# An antibody Fv against the helical face of a plasmid stabilization protein

The binder covers a mostly helical surface of a plasmid stabilization protein from Bacteroidota, where a patch of basic side chains lies beside a stretch of polar and hydrophobic ones.

Target sequence: MVTNNIEIVWTKPAQNQLREIYKYISKESIQNATRVINDLTHAVANIANHPEKHKIDQYKTDNDGTYRASEKHHFRVSYRNENQIIRILRIRHTKMNP

Starting Fv sequence: VH: QVQLQESGPGLVKPSQTLSLTCSFSGFYLSDDPYEAGWIRQPSGKGLEWLAHIDDKGKKSYNPSLKSRLTISKDTSKNQVSLKITSVTAADTAVYFCARSHYNLGMIESWGQGTLVTVSS VL: DIQMTQSTSSLSASVGDRVTITCRASQSVDNDLNWYQQKPGKAVKLLIYWASDLYSGVPSRFSGSGSGTDYTLTISSLQQEDFATYFCQQTFSLPWTFGQGTKLEIK

Predicted complex (target, then binder):
Amino acid sequence: MVTNNIEIVWTKPAQNQLREIYKYISKESIQNATRVINDLTHAVANIANHPEKHKIDQYKTDNDGTYRASEKHHFRVSYRNENQIIRILRIRHTKMNP
Amino acid sequence: QVQLQESGPGLVKPSQTLSLTCSFSGFYLSDDPYEAGWIRQPSGKGLEWLAHIDDKGKKSYNPSLKSRLTISKDTSKNQVSLKITSVTAADTAVYFCARSHYNLGMIESWGQGTLVTVSS
Amino acid sequence: DIQMTQSTSSLSASVGDRVTITCRASQSVDNDLNWYQQKPGKAVKLLIYWASDLYSGVPSRFSGSGSGTDYTLTISSLQQEDFATYFCQQTFSLPWTFGQGTKLEIK
Repeated sequence: MVTNNIEIVWTKPAQNQLREIYKYISKESIQNATRVINDLTHAVANIANHPEKHKIDQYKTDNDGTYRASEKHHFRVSYRNENQIIRILRIRHTKMNP
Repeated sequence: QVQLQESGPGLVKPSQTLSLTCSFSGFYLSDDPYEAGWIRQPSGKGLEWLAHIDDKGKKSYNPSLKSRLTISKDTSKNQVSLKITSVTAADTAVYFCARSHYNLGMIESWGQGTLVTVSS
Repeated sequence: DIQMTQSTSSLSASVGDRVTITCRASQSVDNDLNWYQQKPGKAVKLLIYWASDLYSGVPSRFSGSGSGTDYTLTISSLQQEDFATYFCQQTFSLPWTFGQGTKLEIK
């Protein structure tokens, strides 16, 4: 059994995007906004368990295999896995590139 | 309408275990994405966060009290409970249950509080 | 642990006044700061989250500002129902910690 001390680090852009998702959805439904945010943060926490199971980020130029993405609730979480640190880079809607 | 109601013993003797229950109404805990937890306010002092339990059952405790605290959730009764072992007069406080965002920390719903006095 | 200080324990004001309540953290909390309103016999209410965002259903006369270690809650035109105790909370790190509160009283 391999025991890993994988650290998850939220970059400031990713934190801001998560907060903007909450604010956007909460205008219509606080309960739904909370569910989406909760599911996204659990999806991020689960990345530490299997950091290589998600697809390599095909949109990252010069990707050395450390940049990956995971999708939940039509949101795409982009992250980099490097030296037992998982850095959350961006969260954006899969049908929009704002 | 979401409501939280604390229930507790009122009076507890030193060295005993303090048990608190929070009953939720207006939603089901089994379907709730929020964390549930406990905050206390000793007389003449500030608020102190004690513990919370998330929607997946993961527990977090205030490190200064961790050895004495146990939080649990019973979704069949729509309740969250807290136990504090080996109580002293320093545990006399108003105890609030709370419903907060997972990972965000903001507390959207509070109970009205229940006073617990530890006295011999 | 991050200590939160509200240097003013009570404030006297009149209906219609502009009121500012301050909160200082012992280290930067990077806008992970919330404001709450507490009235006797009533449940505590969330007013402001993430330093400056107004929670749903809270009147627009409430606003929050600040950054780093220094934060303020402002009530632009005080109403009768605003006489209460106000406290801040940091969520930058566990344990979450709170200011001791500022009681806003009728002058």

On the target, one helix presents Lys12, Arg19, Tyr22 and Lys23, and another presents Thr34, Ile37, Asn38, Thr41 and His42. The binder's light chain (VL) mainly faces the first and its heavy chain (VH) the second, with CDR-H3 reaching both. Binder residues carry a VH or VL label and are numbered sequentially along each chain; unlabelled residues belong to the target.

All structures and outcomes here are computed predictions, which real binding may not follow. Each trial is compared with the parent, the best design up to that point.

## The basic helix and the loops beside it

The first trial puts tyrosine in place of VL Trp50, a CDR-L2 residue that lies against Arg19, Tyr22 and Lys23. The change is expected to hurt. The variant cannot be placed reliably on the target, so its contacts are unknown, but the smaller ring may cover these long and aromatic side chains less well than the indole.

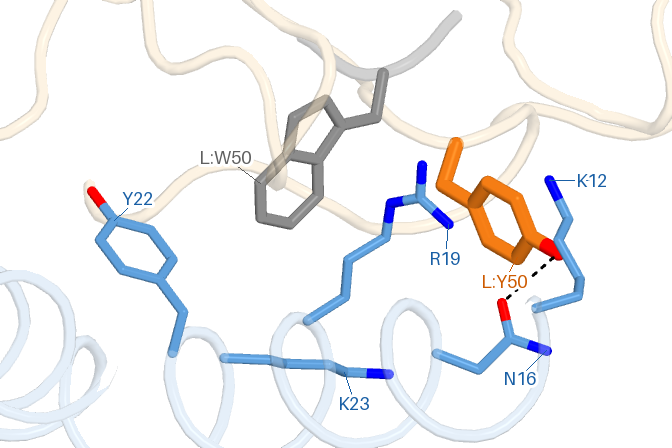
Tyrosine (orange) in place of VL Trp50 (gray), with target residues in blue, including Arg19, Tyr22 and Lys23. These views use one predicted model apiece and draw its polar contacts as dashes; the text goes by what most predictions agree on, which may be fewer bonds.

In CDR-H2, leucine is tried in place of VH Lys56, which rests against His42. This too is expected to hurt. No dependable binding geometry emerges, though a flexible, charged side chain plausibly suits this polar edge better than a branched hydrocarbon.

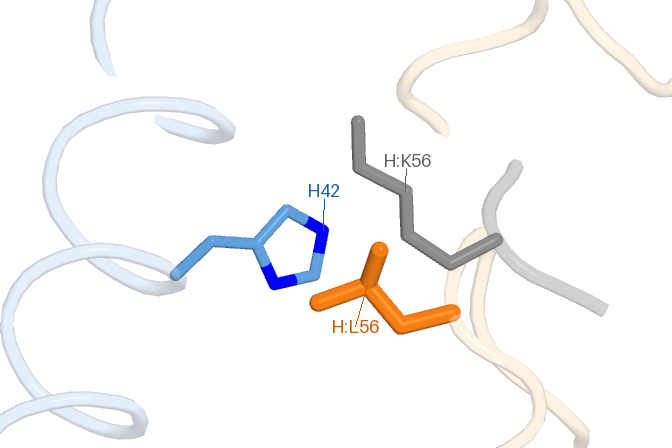
Leucine in place of VH Lys56, beside the target's His42.

Next comes tyrosine in place of VH Leu104, the CDR-H3 residue touching Ile37. The expected effect is harmful, and the position of the Fv is uncertain. The space beside Ile37 may accept an aliphatic group more readily than a larger ring with a hydroxyl.

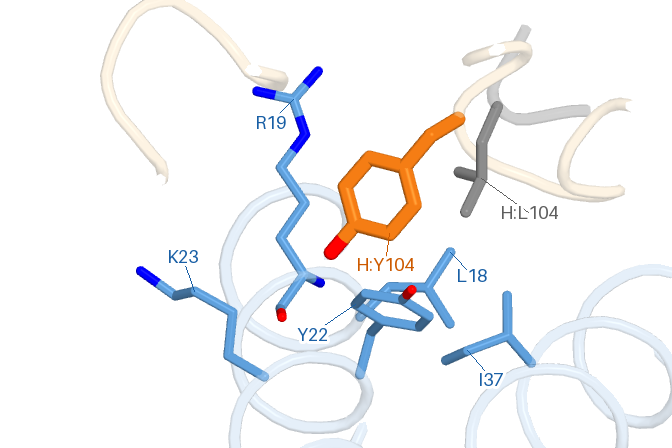
Tyrosine in place of VH Leu104, overlaid on the parent's pose near Leu18, Arg19, Tyr22 and Ile37.

## The helix from Thr34 to Ala45

The fourth trial sets threonine in place of VH Tyr34, which leans on Thr34 from CDR-H1 and hydrogen bonds to it. Little difference is expected, and the starting design remains the parent. The threonine only grazes Thr34 and Asn38, while VH His101 loses Tyr22 and VH Tyr102 loses Thr41. The tyrosine's hydrogen bond thus appears dispensable.

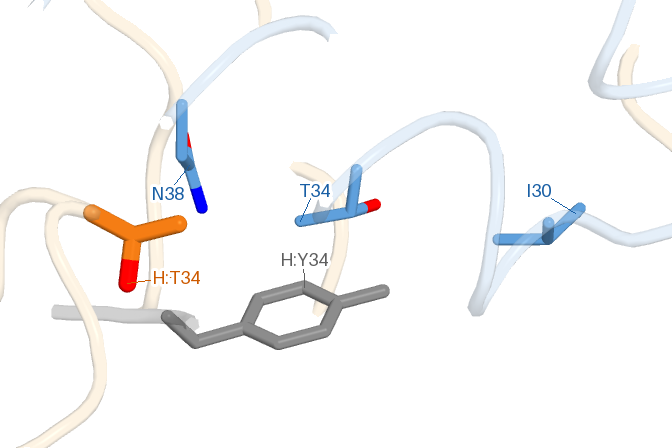
Threonine in place of VH Tyr34, with the target's Ile30, Thr34 and Asn38.

Tryptophan is then tried in place of VH Asp55, a CDR-H2 residue that hydrogen bonds to Asn38 and His42. The change is expected to help greatly, and this variant becomes the parent. The indole lies across Thr41, His42 and Ala45, and the Fv shifts. VH Asp31 gains a backbone hydrogen bond to His42, VH Pro33 reaches Thr41, and VH His101 trades Tyr22 for Ile37, while VH Tyr34 loosens from Thr34. The small side chains of Thr41 and Ala45 probably leave a shelf where a broad ring buries more surface than a carboxylate can.

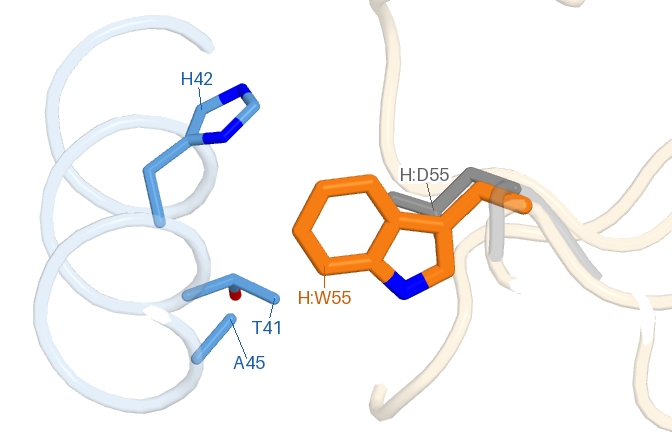
Tryptophan in place of VH Asp55 near Thr41, His42 and Ala45, with the earlier binder overlaid on the new pose.

## Around Arg19 and Tyr22

The sixth trial places lysine in place of VH Gly105, a CDR-H3 residue in marginal contact with Arg19. It is expected to help, and the lysine is carried forward. Contact with Arg19 stays marginal, but VH Asn103 exchanges a backbone hydrogen bond to Arg19 for a hydrogen bond to Thr41, and VH Leu104 settles against Ile37. The lysine's own contacts do not explain the gain, which may come from an altered loop shape.

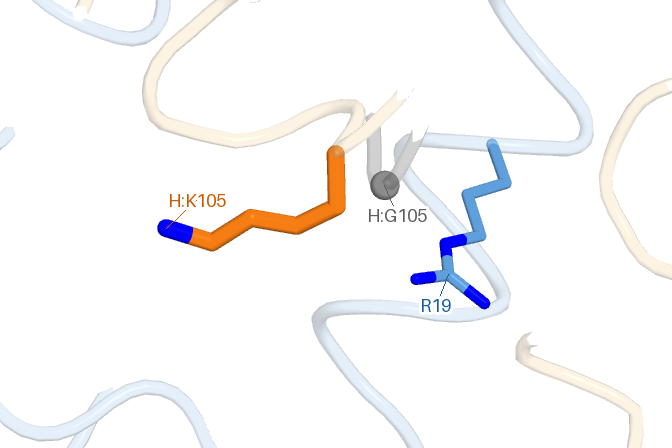
Lysine in place of VH Gly105, beside the target's Arg19.

One position along, tyrosine stands in place of VH Met106, which lies against Tyr22. The expected effect is neutral, so methionine stays. The new ring only brushes Tyr22, suggesting that an aromatic side chain is not in itself an advantage here.

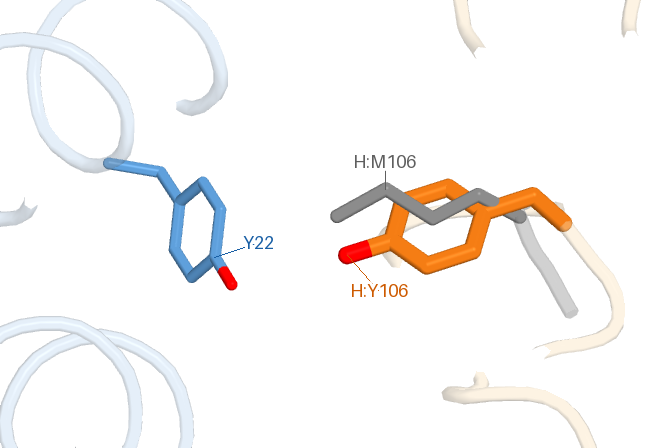
Tyrosine in place of VH Met106, beside the target's Tyr22.

The eighth trial combines histidine in place of VH Tyr34, now only skimming Thr34 and Asn38, with phenylalanine in place of VL Asp32, which forms salt bridges from CDR-L1 to Lys12 and Arg19. Together they are expected to hurt severely. The histidine touches Thr34 and hydrogen bonds to Asn38, and the phenylalanine meets Arg19, but the Fv moves. VH Pro33 and VH Trp55 leave Thr41, and VH Asp31 loses its bond to His42. Removing an acid from the basic patch is a likely cause, although neither change is tested alone.

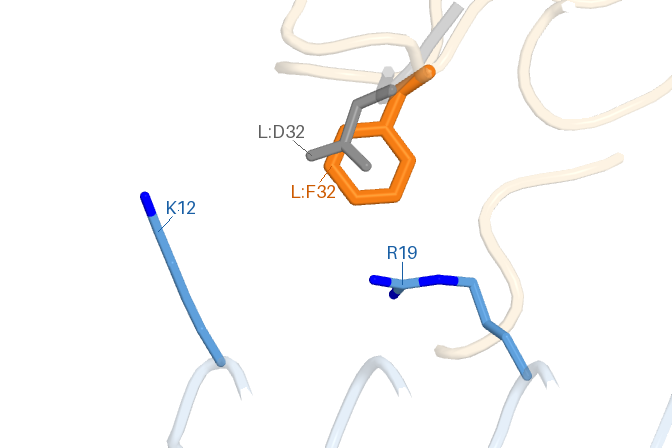
Phenylalanine in place of VL Asp32, with the target's Lys12 and Arg19.

## The heavy-chain loops and the rim

Threonine is next tried in place of VH Lys59, a CDR-H2 residue with no lasting contact with the target. It is expected neither to help nor to hurt, and is not kept. The threonine also stays clear of the target, which probably explains the indifference.

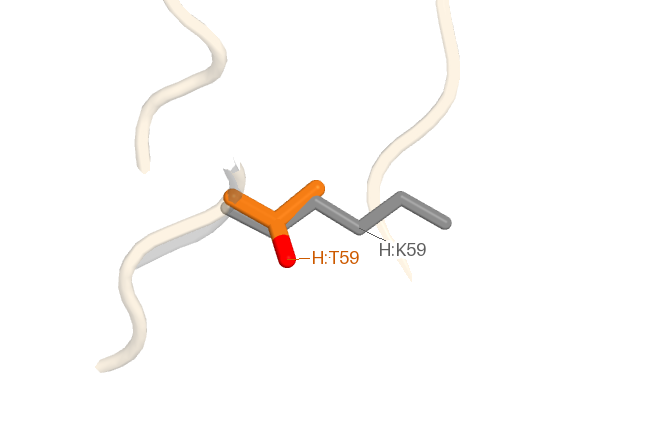
Threonine in place of VH Lys59, with no target residue near enough to draw.

The tenth trial pairs threonine in place of VH Pro33, which rests on Asn38 and Thr41, with phenylalanine in place of VH Met106, which touches Tyr22. The pair is expected to help, and both changes enter the parent. The threonine hydrogen bonds to Asn38 through backbone and side chain and fits against Asn38, Thr41 and His42, while the phenylalanine keeps the Tyr22 contact. VH Asp32 also bonds to Asn38, and VH Tyr34 closes onto Thr34 and Asn38. Lost are the hydrogen bonds from VH His101 to Asn38 and from VH Asn103 to Thr41, and the salt bridge from VL Asp32 to Lys12. Threonine offers an amide hydrogen and a hydroxyl that proline lacks, which may suit Asn38, but the credit cannot be divided between the changes.

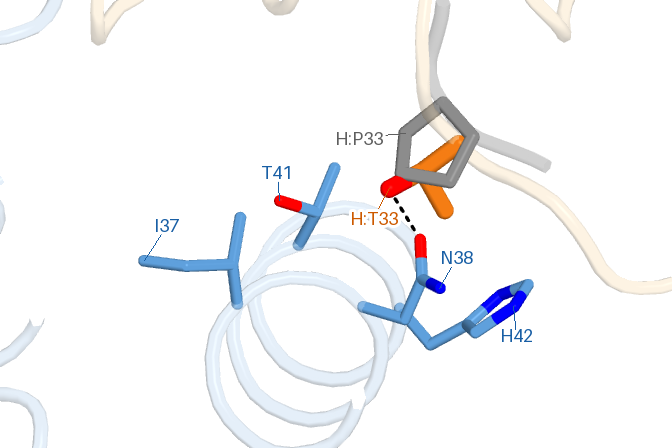
Threonine in place of VH Pro33, with the target's Ile37, Asn38, Thr41 and His42.

Asparagine then goes in place of VH Lys105, whose positive charge sits near that of Arg19. The change is expected to hurt. The asparagine scarcely reaches Arg19; VH Tyr34 gains a hydrogen bond to Thr34 but leaves Asn38, and VH His101 loses a hydrogen bond to Thr41. Lysine is therefore favored over both glycine and asparagine despite the like charge, perhaps through its influence on neighboring residues.

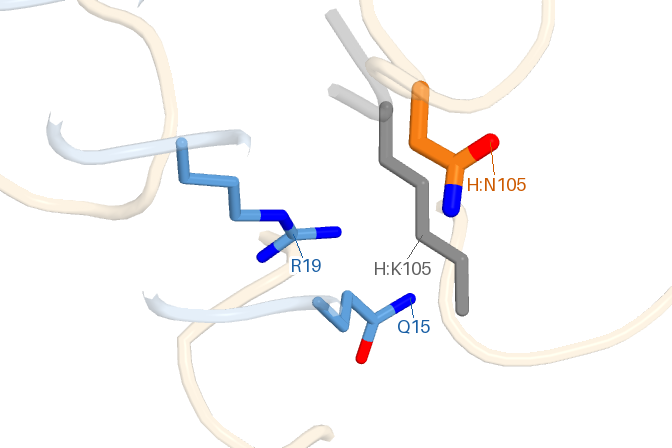
Asparagine in place of VH Lys105, with the target's Gln15 and Arg19.

The twelfth trial introduces asparagine in place of VL Asp53, which lies along Lys23 in CDR-L2 and forms a salt bridge with it. No appreciable effect is expected, and aspartate stays. The amide makes only faint contact with Lys23, so this salt bridge seems to contribute little, possibly because water competes for it.

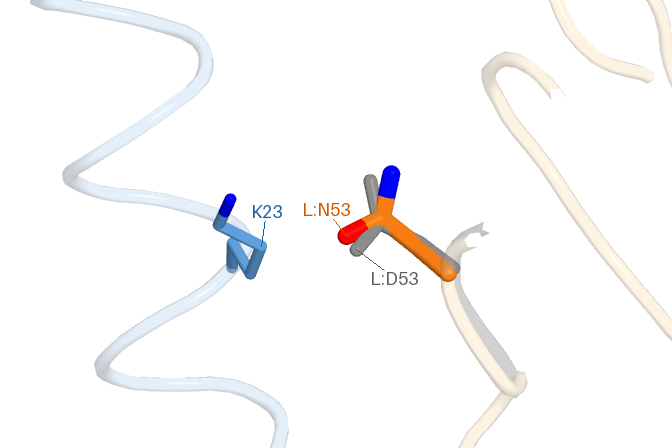
Asparagine in place of VL Asp53, beside the target's Lys23.

## Around Ile37 and Thr41

In CDR-H3, isoleucine in place of VH His101 is combined with phenylalanine in place of VH Tyr102. The histidine touches Ile37 and hydrogen bonds to Thr41, and the tyrosine rests on Thr41. This combination is expected to hurt. The phenylalanine retains Thr41, but the isoleucine turns to Thr34. Although VH Asp32 gains a hydrogen bond to His42, VH Asp31 and VH Thr33 lose that residue, and VH Tyr34 loses Asn38. Each change removes a polar group, and either could unsettle the adjacent CDR-H1.

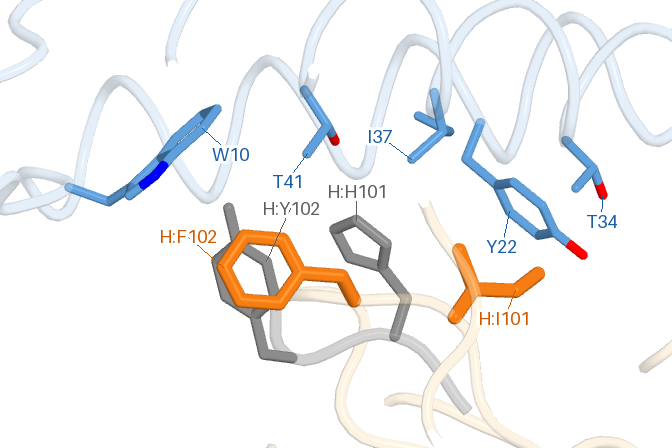
Isoleucine in place of VH His101 and phenylalanine in place of VH Tyr102, near Thr34, Ile37 and Thr41.

Another trial joins aspartate in place of VH His101, the partner of Ile37 and Thr41, with threonine in place of VH Asn103. That asparagine touches Trp10 and Leu18, hydrogen bonds to Gln15 and makes a backbone hydrogen bond with Arg19. The changes are expected to hurt badly, and no trustworthy arrangement of the complex results. A charge beside hydrophobic Ile37, a branched residue in the asparagine's niche, or both may be responsible.

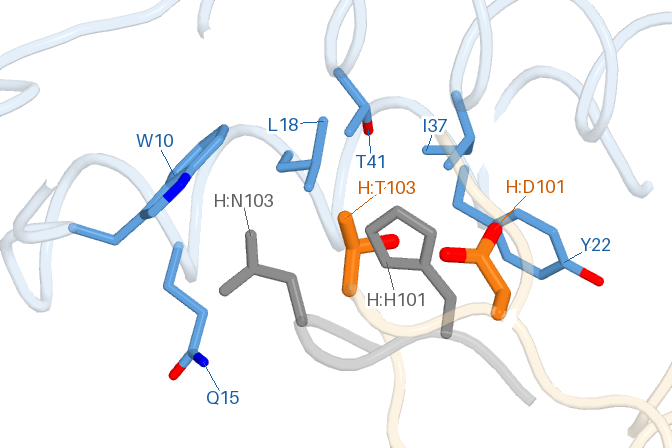
Aspartate in place of VH His101 and threonine in place of VH Asn103, overlaid on the parent's pose near Trp10, Gln15, Leu18, Ile37 and Thr41.

The fifteenth trial puts tyrosine in place of VH Asp32, which hydrogen bonds to Asn38, and histidine in place of VH Trp55, which covers Thr41, His42 and Ala45. The pair is expected to hurt. The tyrosine merely brushes Asn38, as the histidine does Thr41. VH Asn103 regains its bond to Thr41, but VH His101 loses its own, VH Asp31 loses His42 and VH Tyr34 loses Asn38. Both new residues seem to fit this helix less closely, and their effects cannot be separated.

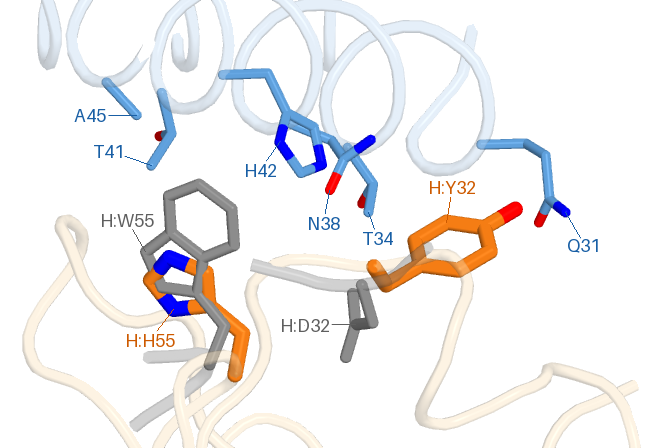
Tyrosine in place of VH Asp32 and histidine in place of VH Trp55, near Asn38, Thr41, His42 and Ala45.

## The interface as a whole

The best design is that of the tenth trial, carrying VH Thr33, VH Trp55, VH Lys105 and VH Phe106. It is predicted to be far better than the start, with moderate confidence in its modelled interface.

Final Fv sequence: VH: QVQLQESGPGLVKPSQTLSLTCSFSGFYLSDDTYEAGWIRQPSGKGLEWLAHIDWKGKKSYNPSLKSRLTISKDTSKNQVSLKITSVTAADTAVYFCARSHYNLKFIESWGQGTLVTVSS VL: DIQMTQSTSSLSASVGDRVTITCRASQSVDNDLNWYQQKPGKAVKLLIYWASDLYSGVPSRFSGSGSGTDYTLTISSLQQEDFATYFCQQTFSLPWTFGQGTKLEIK

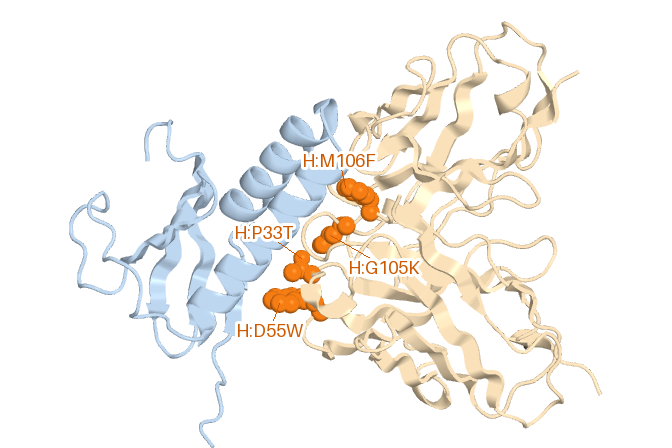
The final complex, with the target pale blue, the binder pale orange and the side chains that differ from the start as orange spheres.

The predictions most clearly favor a broad aromatic side chain at VH 55, over Thr41, His42 and Ala45. They also favor lysine at VH 105 and, as a pair, threonine at VH 33 beside Asn38 with phenylalanine at VH 106 against Tyr22. Single changes support keeping VL Trp50 across the basic helix, VH Leu104 against Ile37 and lysine at VH 56. Paired changes suggest, less directly, keeping an acid at VL 32 facing Arg19 and the hydrogen-bonding side chains of VH Asp32, VH His101 and VH Asn103. VH 34, VH 59 and VL 53 tolerate the single changes tried. The predictions discourage shrinking either interface tryptophan, enlarging VH 104, or trading well-placed polar groups for hydrophobic ones.